How does a small helical protein grip a surface made largely of charged and polar side chains, many of them on loops? Water already serves such groups well, so a binder must repay the cost of displacing it. That is the problem posed by this site on a flavin reductase like domain-containing protein from Bacteroidota.

Target sequence: MKRPWNIVNPAVYSLISYDENDILNMNICSYVSAVSLKPKLYLIAIDYSTKTYKNLKQNSVVVLQLLSKSHLKIIRKLGKLSGYSYNKEKYLKSKGILNDWEKHLVLKNVCALLELKKMSEINIDGDHAIFTFSVSKFKTLSEDSVLTFKDLIDNKIIL

Starting binder, a 64-residue minibinder: SDNERIDRLWAEANELKRSPDPERRRQAVERLEELREIYRRIGDTSLLKGVEFMLRRLKASLRQ

In silico complex, binder last:
Amino acid sequence: MKRPWNIVNPAVYSLISYDENDILNMNICSYVSAVSLKPKLYLIAIDYSTKTYKNLKQNSVVVLQLLSKSHLKIIRKLGKLSGYSYNKEKYLKSKGILNDWEKHLVLKNVCALLELKKMSEINIDGDHAIFTFSVSKFKTLSEDSVLTFKDLIDNKIIL
Amino acid sequence: SDNERIDRLWAEANELKRSPDPERRRQAVERLEELREIYRRIGDTSLLKGVEFMLRRLKASLRQ
């Protein structure tokens, strides 16, 4: 019988973050939850070892992307690249798959976009730090074709 | 600069810690220990806790 966390099929997000020179990084993000309705607040756990974590210490604005099934190929590539070793912005621009949204470069064809502003960091004795965010801007673009963890497993992007 | 050194240390540690070779994992410990000292000096308590957690796990794996 599968363990409790393996019987749910959560949506797949990516989190856009910026370094001190506003260079874009983009990582798959799975530990995402809405945690307040009024005001609308999100909680995201982020691995200490990632460029995303370092970027959040320097820039409080991020963009959360609800991905569509059309992003499966790009997510495979992005999962292999370290933001510490590789300029993901240059790669993404070269593929011609970015749009402008509210002065951010975002993936084309996402299901939803949220501009988030970091409020706090909570440290726990684990491999991820917990960040809380307020929502400053958002847009829903499609209610269909949301990318899911089952899609990633079926395509051997995660095991 | 500290920022460039931090980026290099994380890139190296992340690659080395995933290796099946214990010697490469020992090299990851060295990189994480350098990061720990940087974060102690600049006073980043969040990253200090994260790096210390990673050091505990990695060192435990090397004692078996």

Every structure and outcome here is a computed estimate, presumably reasonable but never measured. Each design alters the incumbent, meaning the best binder so far. The first incumbent is the starting binder, which cannot be placed reliably on the target.

## Design 1

How would you characterise the impact of p.Trp10Met on the bound state?

It is predicted to be essentially unaltered. With either an indole or a flexible thioether at this helix 1 position, the binder's placement is uncertain, so the tie says little about either side chain.

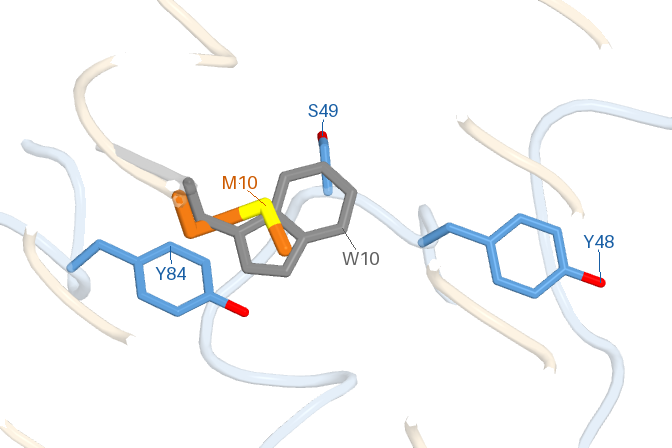
The p.Trp10Met site, with the old side chain gray, the new one orange, and target Tyr48, Ser49 and Tyr84 blue. The close-ups each come from a single predicted structure, whose polar contacts are dashed; the text follows the consensus of the predictions, so the two can differ.

## Design 2

Would the p.Val29Ala variant outcompete the incumbent for the target?

Plausibly not; they are modelled as evenly matched. Trimming this helix 2 side chain leaves the binding mode unresolved, and Val29 stays.

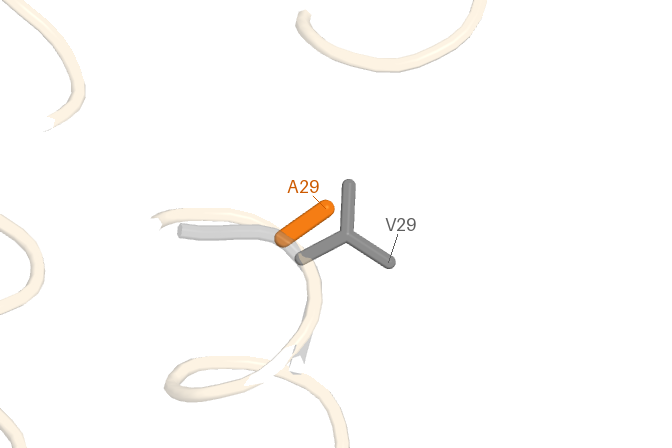
The p.Val29Ala site, with no target residue near enough to draw.

## Design 3

Does p.Ser46Gln damage the interface?

Yes, binding is predicted to suffer. A longer amide replaces a small hydroxyl on helix 3, but neither version docks clearly enough for contacts to explain the loss.

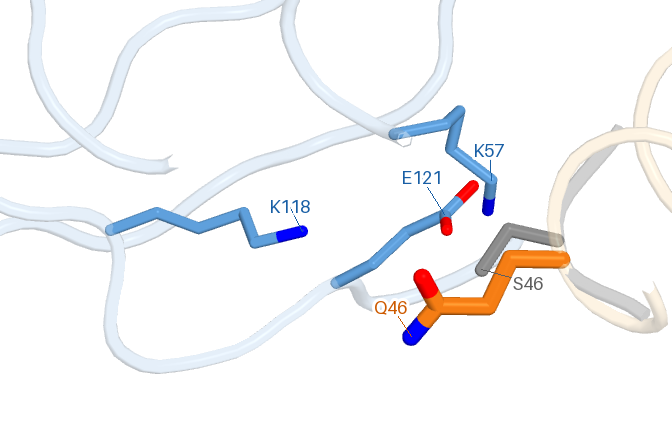
The p.Ser46Gln site near target Lys57, Lys118 and Glu121, with the old binder laid onto the new pose.

## Design 4

Would p.Met54Leu help or hurt the interaction?

It is predicted to help, and Leu54 is carried forward. The binder now adopts a definite pose, with this helix 3 leucine grazing target Ser49 and Asp127. Such light contact suggests an indirect benefit, perhaps a branched, less flexible side chain steadying the helices.

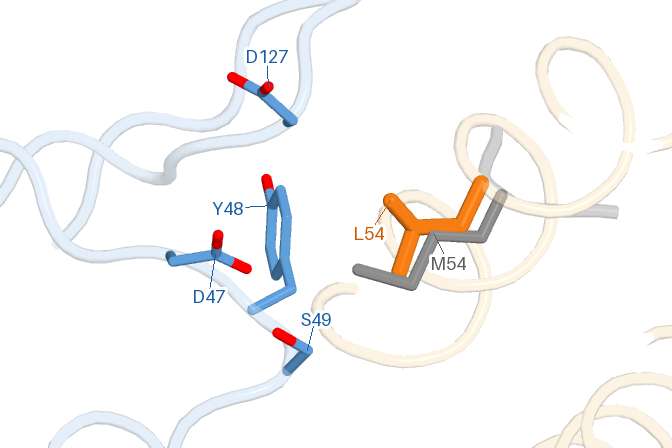
The p.Met54Leu site beside target Asp47, Tyr48, Ser49 and Asp127.

## Design 5

With p.Asn3Asp, would the binder hold the target more firmly?

No, far less firmly, by prediction. Binder Asn3, on helix 1, hydrogen-bonds to target Glu20 and Lys54, whereas the variant has no dependable pose. Aspartate lacks the amide's hydrogen-bond donor and probably repels that glutamate.

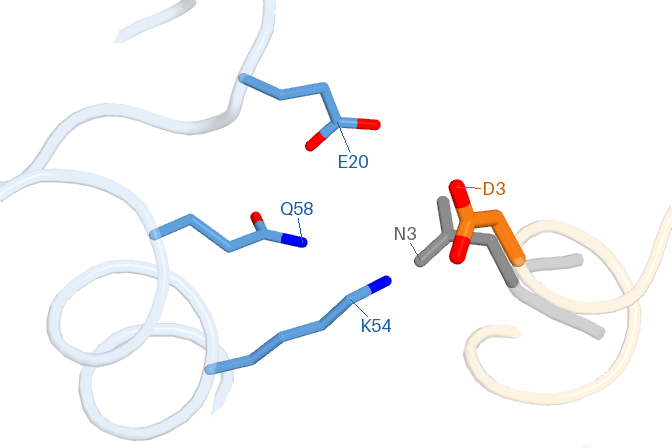
The p.Asn3Asp site with target Glu20, Lys54 and Gln58.

## Design 6

Is p.Lys17Arg better, worse or a tie?

Worse, as modelled. On helix 1, the lysine only brushes target Ser49, while arginine hydrogen-bonds to it, and binder Ser46 gains a hydrogen bond to target Lys57. These gains leave the decline unexplained: extra hydrogen bonds need not improve a design.

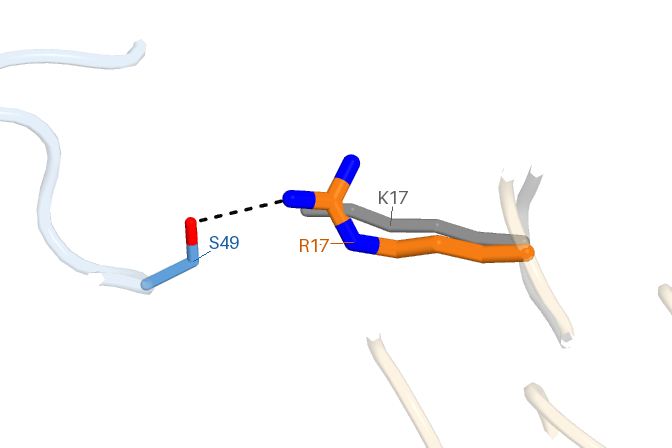
The p.Lys17Arg site next to target Ser49.

## Design 7

What does p.Tyr39Val do to the bound state?

It is predicted to destabilise it. Neither side chain at this helix 2 position touches the target consistently, though binder Trp10 gains contact with target Tyr48. Valine, smaller and less suited to helices, may weaken the binder's own fold.

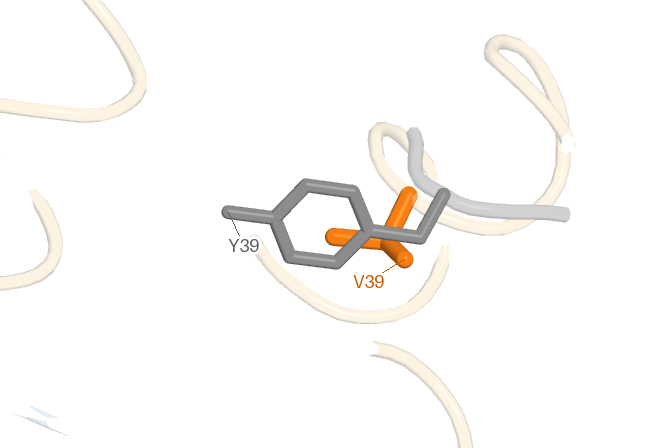
The p.Tyr39Val site, with no target residue within drawing range.

## Design 8

Would p.Asn3Ser win a contest with the incumbent for the target?

No, it is expected to lose. The docking becomes uncertain, plausibly because serine is too short to bridge target Glu20 and Lys54 as asparagine does. Being neutral may explain why it costs less than aspartate.

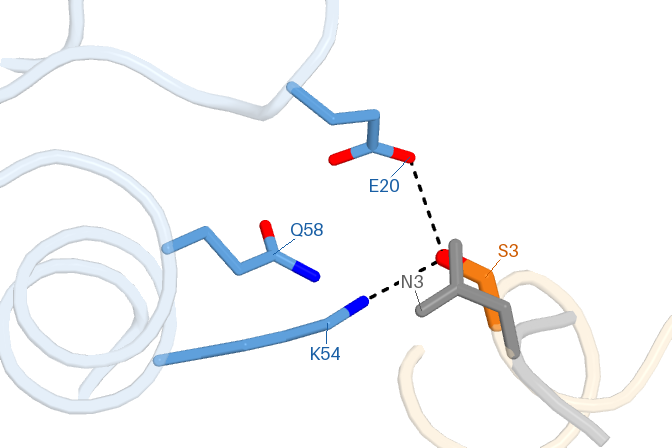
The p.Asn3Ser site with target Glu20, Lys54 and Gln58.

## Design 9

Can you tell whether p.Phe53Gln harms the interface?

Predicted binding suffers badly. Binder Phe53, on helix 3, lies against the target loop of Asp125, Gly126 and Asp127; with glutamine, no clear pose emerges. Glycine leaves the loop's backbone accessible, which probably suits a flat ring better than a flexible polar chain.

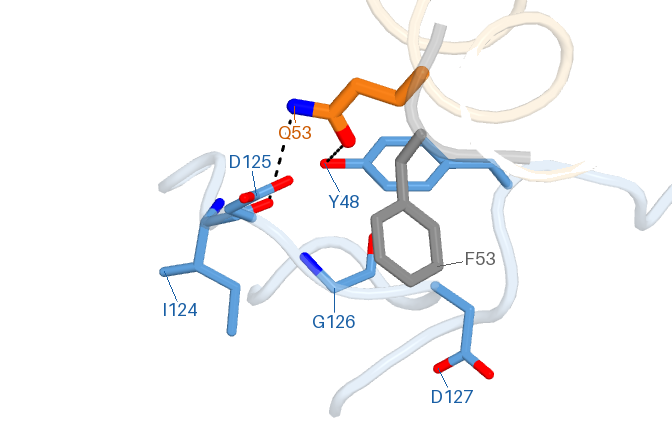
The p.Phe53Gln site with target Tyr48 and Ile124 to Asp127.

## Design 10

Does p.Asn14Tyr help or hurt binding?

It is computed to hurt greatly. Binder Asn14, on helix 1, hydrogen-bonds to the backbone of target Ser49. The tyrosine variant cannot be placed with confidence, perhaps because its ring is too bulky for so close an approach.

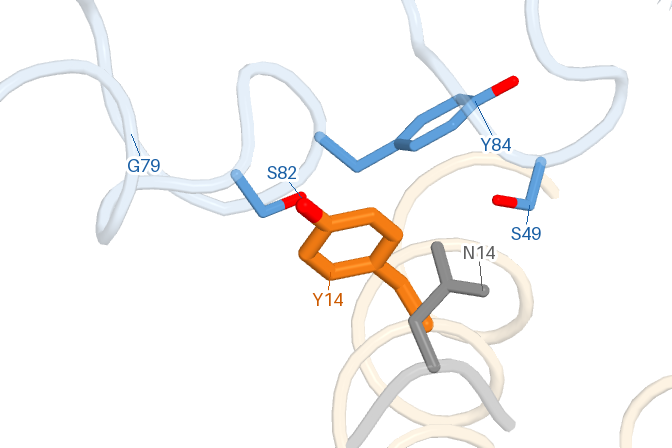
The p.Asn14Tyr site among target Ser49, Gly79, Ser82 and Tyr84.

## Design 11

Would p.Trp10Asn tighten the binder's grip?

No, the modelled grip is much weaker. In the incumbent, Trp10 rests against target Ser49 and Tyr84. A small amide presumably cannot replace that broad surface, and the pose becomes unreliable. The earlier methionine tie comes from a binder with no settled pose to lose.

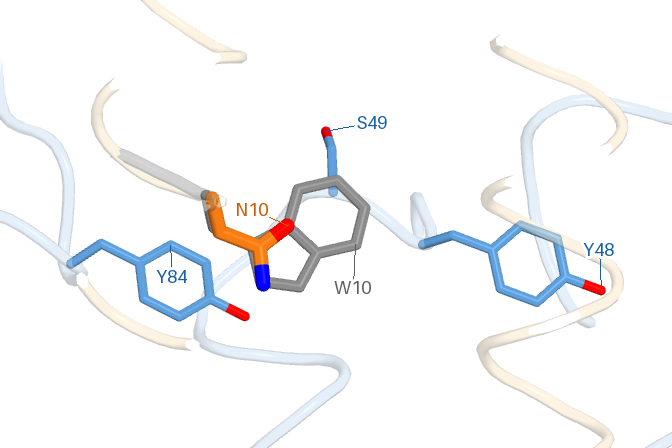
The p.Trp10Asn variant laid onto the earlier design's pose, with target Tyr48, Ser49 and Tyr84.

## Design 12

How would you tag p.Lys49Tyr: better, worse or tie?

Far worse, by prediction. Binder Lys49, on helix 3, just reaches target Asn123, yet tyrosine leaves the docking unresolved. That faint contact hardly explains the drop; added bulk or lost positive charge near the target's acidic loop might.

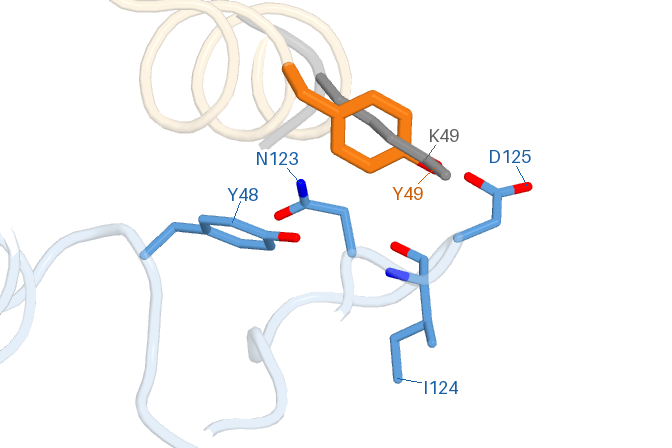
The p.Lys49Tyr site with target Tyr48, Asn123, Ile124 and Asp125.

## Design 13

How does the bound state respond to p.Asn14Leu?

It is predicted to be strongly destabilised, with no trustworthy pose. Leucine is near asparagine in size, but its side chain cannot hydrogen-bond to the backbone of target Ser49. Taken with tyrosine, this points to a need for the amide, beyond simply avoiding bulk.

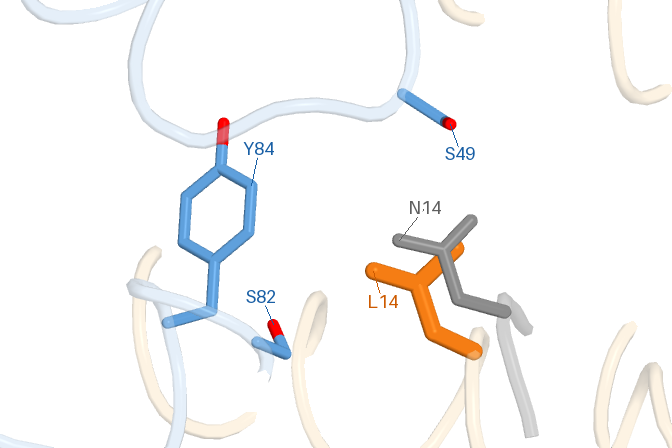
The p.Asn14Leu site with target Ser49, Ser82 and Tyr84.

## Design 14

Could p.Phe53Thr outcompete the incumbent?

No, it is expected to lose heavily. Short, polar threonine probably cannot cover target Asp125 to Asp127 as the phenyl ring does, and the binder's position becomes doubtful.

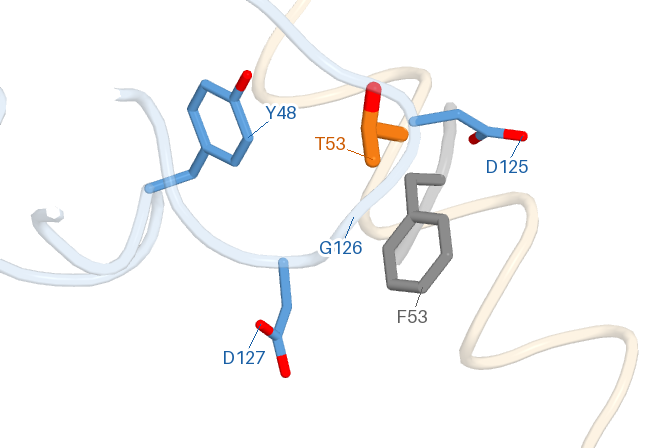
The p.Phe53Thr site with target Tyr48, Asp125, Gly126 and Asp127.

## Design 15

Is p.Phe53Val damaging to the interface?

Yes, predicted binding suffers, though less than with glutamine or threonine. The ring's contact with the target loop again gives way to an uncertain pose. Hydrophobicity seems to count for something, without replacing a broad aromatic face.

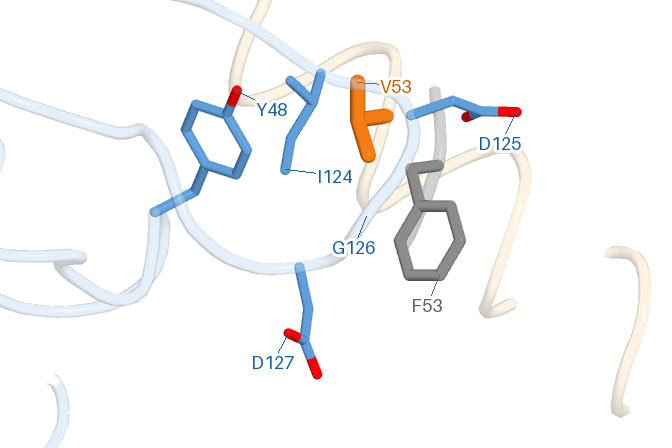
The p.Phe53Val site with target Tyr48 and Ile124 to Asp127.

## Design 16

Would p.Leu47Tyr aid or hinder the interaction?

It is predicted to aid it greatly, and Tyr47 joins Leu54 in the incumbent. On helix 3, leucine contacts only target Tyr53, while tyrosine also lies against target Lys54 and Lys57. Lysines have long hydrocarbon stems, which likely offer the ring a packing surface, while its hydroxyl tolerates the polar surroundings.

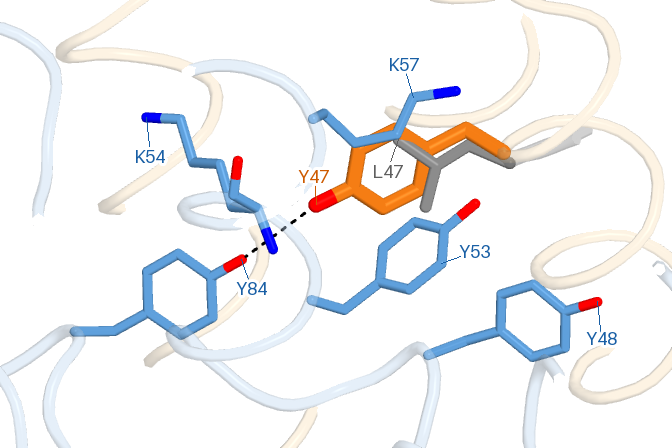
The p.Leu47Tyr site with target Tyr48, Tyr53, Lys54, Lys57 and Tyr84.

## Design 17

Given p.Trp10Leu, would the binder hold on more firmly?

No, it is modelled as holding far less firmly. Binder Trp10 still meets target Ser49 and Tyr84 in the new incumbent, and leucine yields no convincing pose. Since polar and hydrophobic replacements both cost a docked binder dearly, the indole's size and shape probably matter.

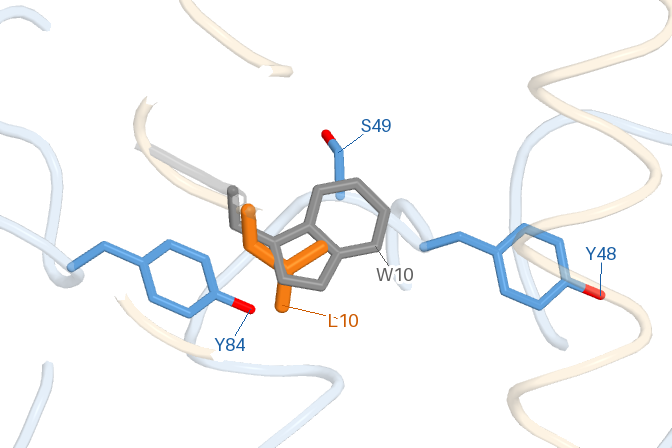
The p.Trp10Leu site with target Tyr48, Ser49 and Tyr84.

## Design 18

Does p.Asp44Leu rate as better, worse or a tie?

Far worse, as computed. Asp44, in a binder loop, forms a salt bridge with target Lys57, whereas leucine makes no lasting contact. Binder Tyr47 also loses touch with target Tyr53. Binder Ile6 gains packing against target Lys54, and binder Asp7 a salt bridge with target Lys51, apparently without compensating. The original charge pair may hold the binder in register.

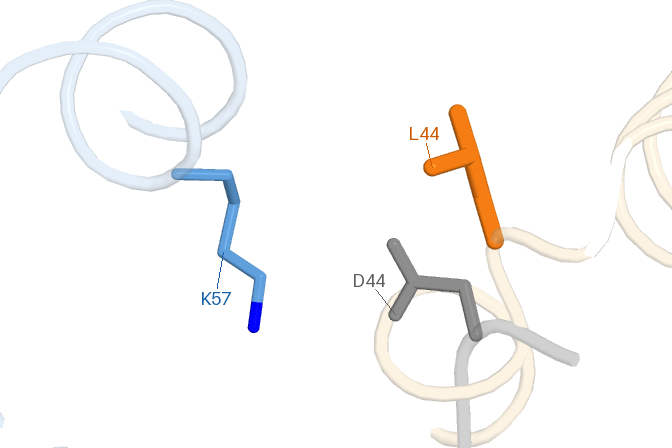
The p.Asp44Leu site beside target Lys57.

## What the target wants

The best design overall is p.Leu47Tyr/p.Met54Leu, which has a confidently modelled interface and is predicted to bind far better than the start.

Final sequence: SDNERIDRLWAEANELKRSPDPERRRQAVERLEELREIYRRIGDTSYLKGVEFLLRRLKASLRQ

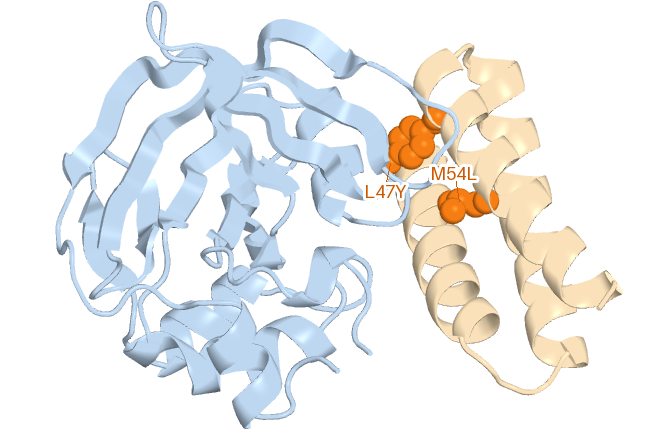
The whole final complex, with the target pale blue, the binder pale orange, and the p.Leu47Tyr/p.Met54Leu side chains as orange spheres.

The predictions favor three aromatic binder residues on this polar surface: Trp10 against target Ser49 and Tyr84, Tyr47 against target Tyr53, Lys54 and Lys57, and Phe53 across the target's Asp125 to Asp127 loop. They also prefer leucine to methionine at binder position 54. Short neutral amides are favored at binder position 3, for target Glu20 and Lys54, and at position 14, for the backbone of target Ser49.

Complementary charges complete the modelled interface. Binder Asp7 and Asp44 pair with target Lys54 and Lys57, and binder Arg56 and Arg57 with target Asp125 and Asp127, respectively, though of these four only Asp44 is tested by substitution. Binder Lys49, resting on target Asn123, is strongly preferred to tyrosine.

The predictions argue against shrinking the binder's aromatics, even Tyr39 away from the interface, against replacing either interface asparagine, and against trading the charge of Asp44 for a hydrophobe. Nor do they favor rings everywhere: tyrosine pays at binder position 47, where it extends existing packing, but costs heavily at 14 and 49, where it replaces a polar side chain.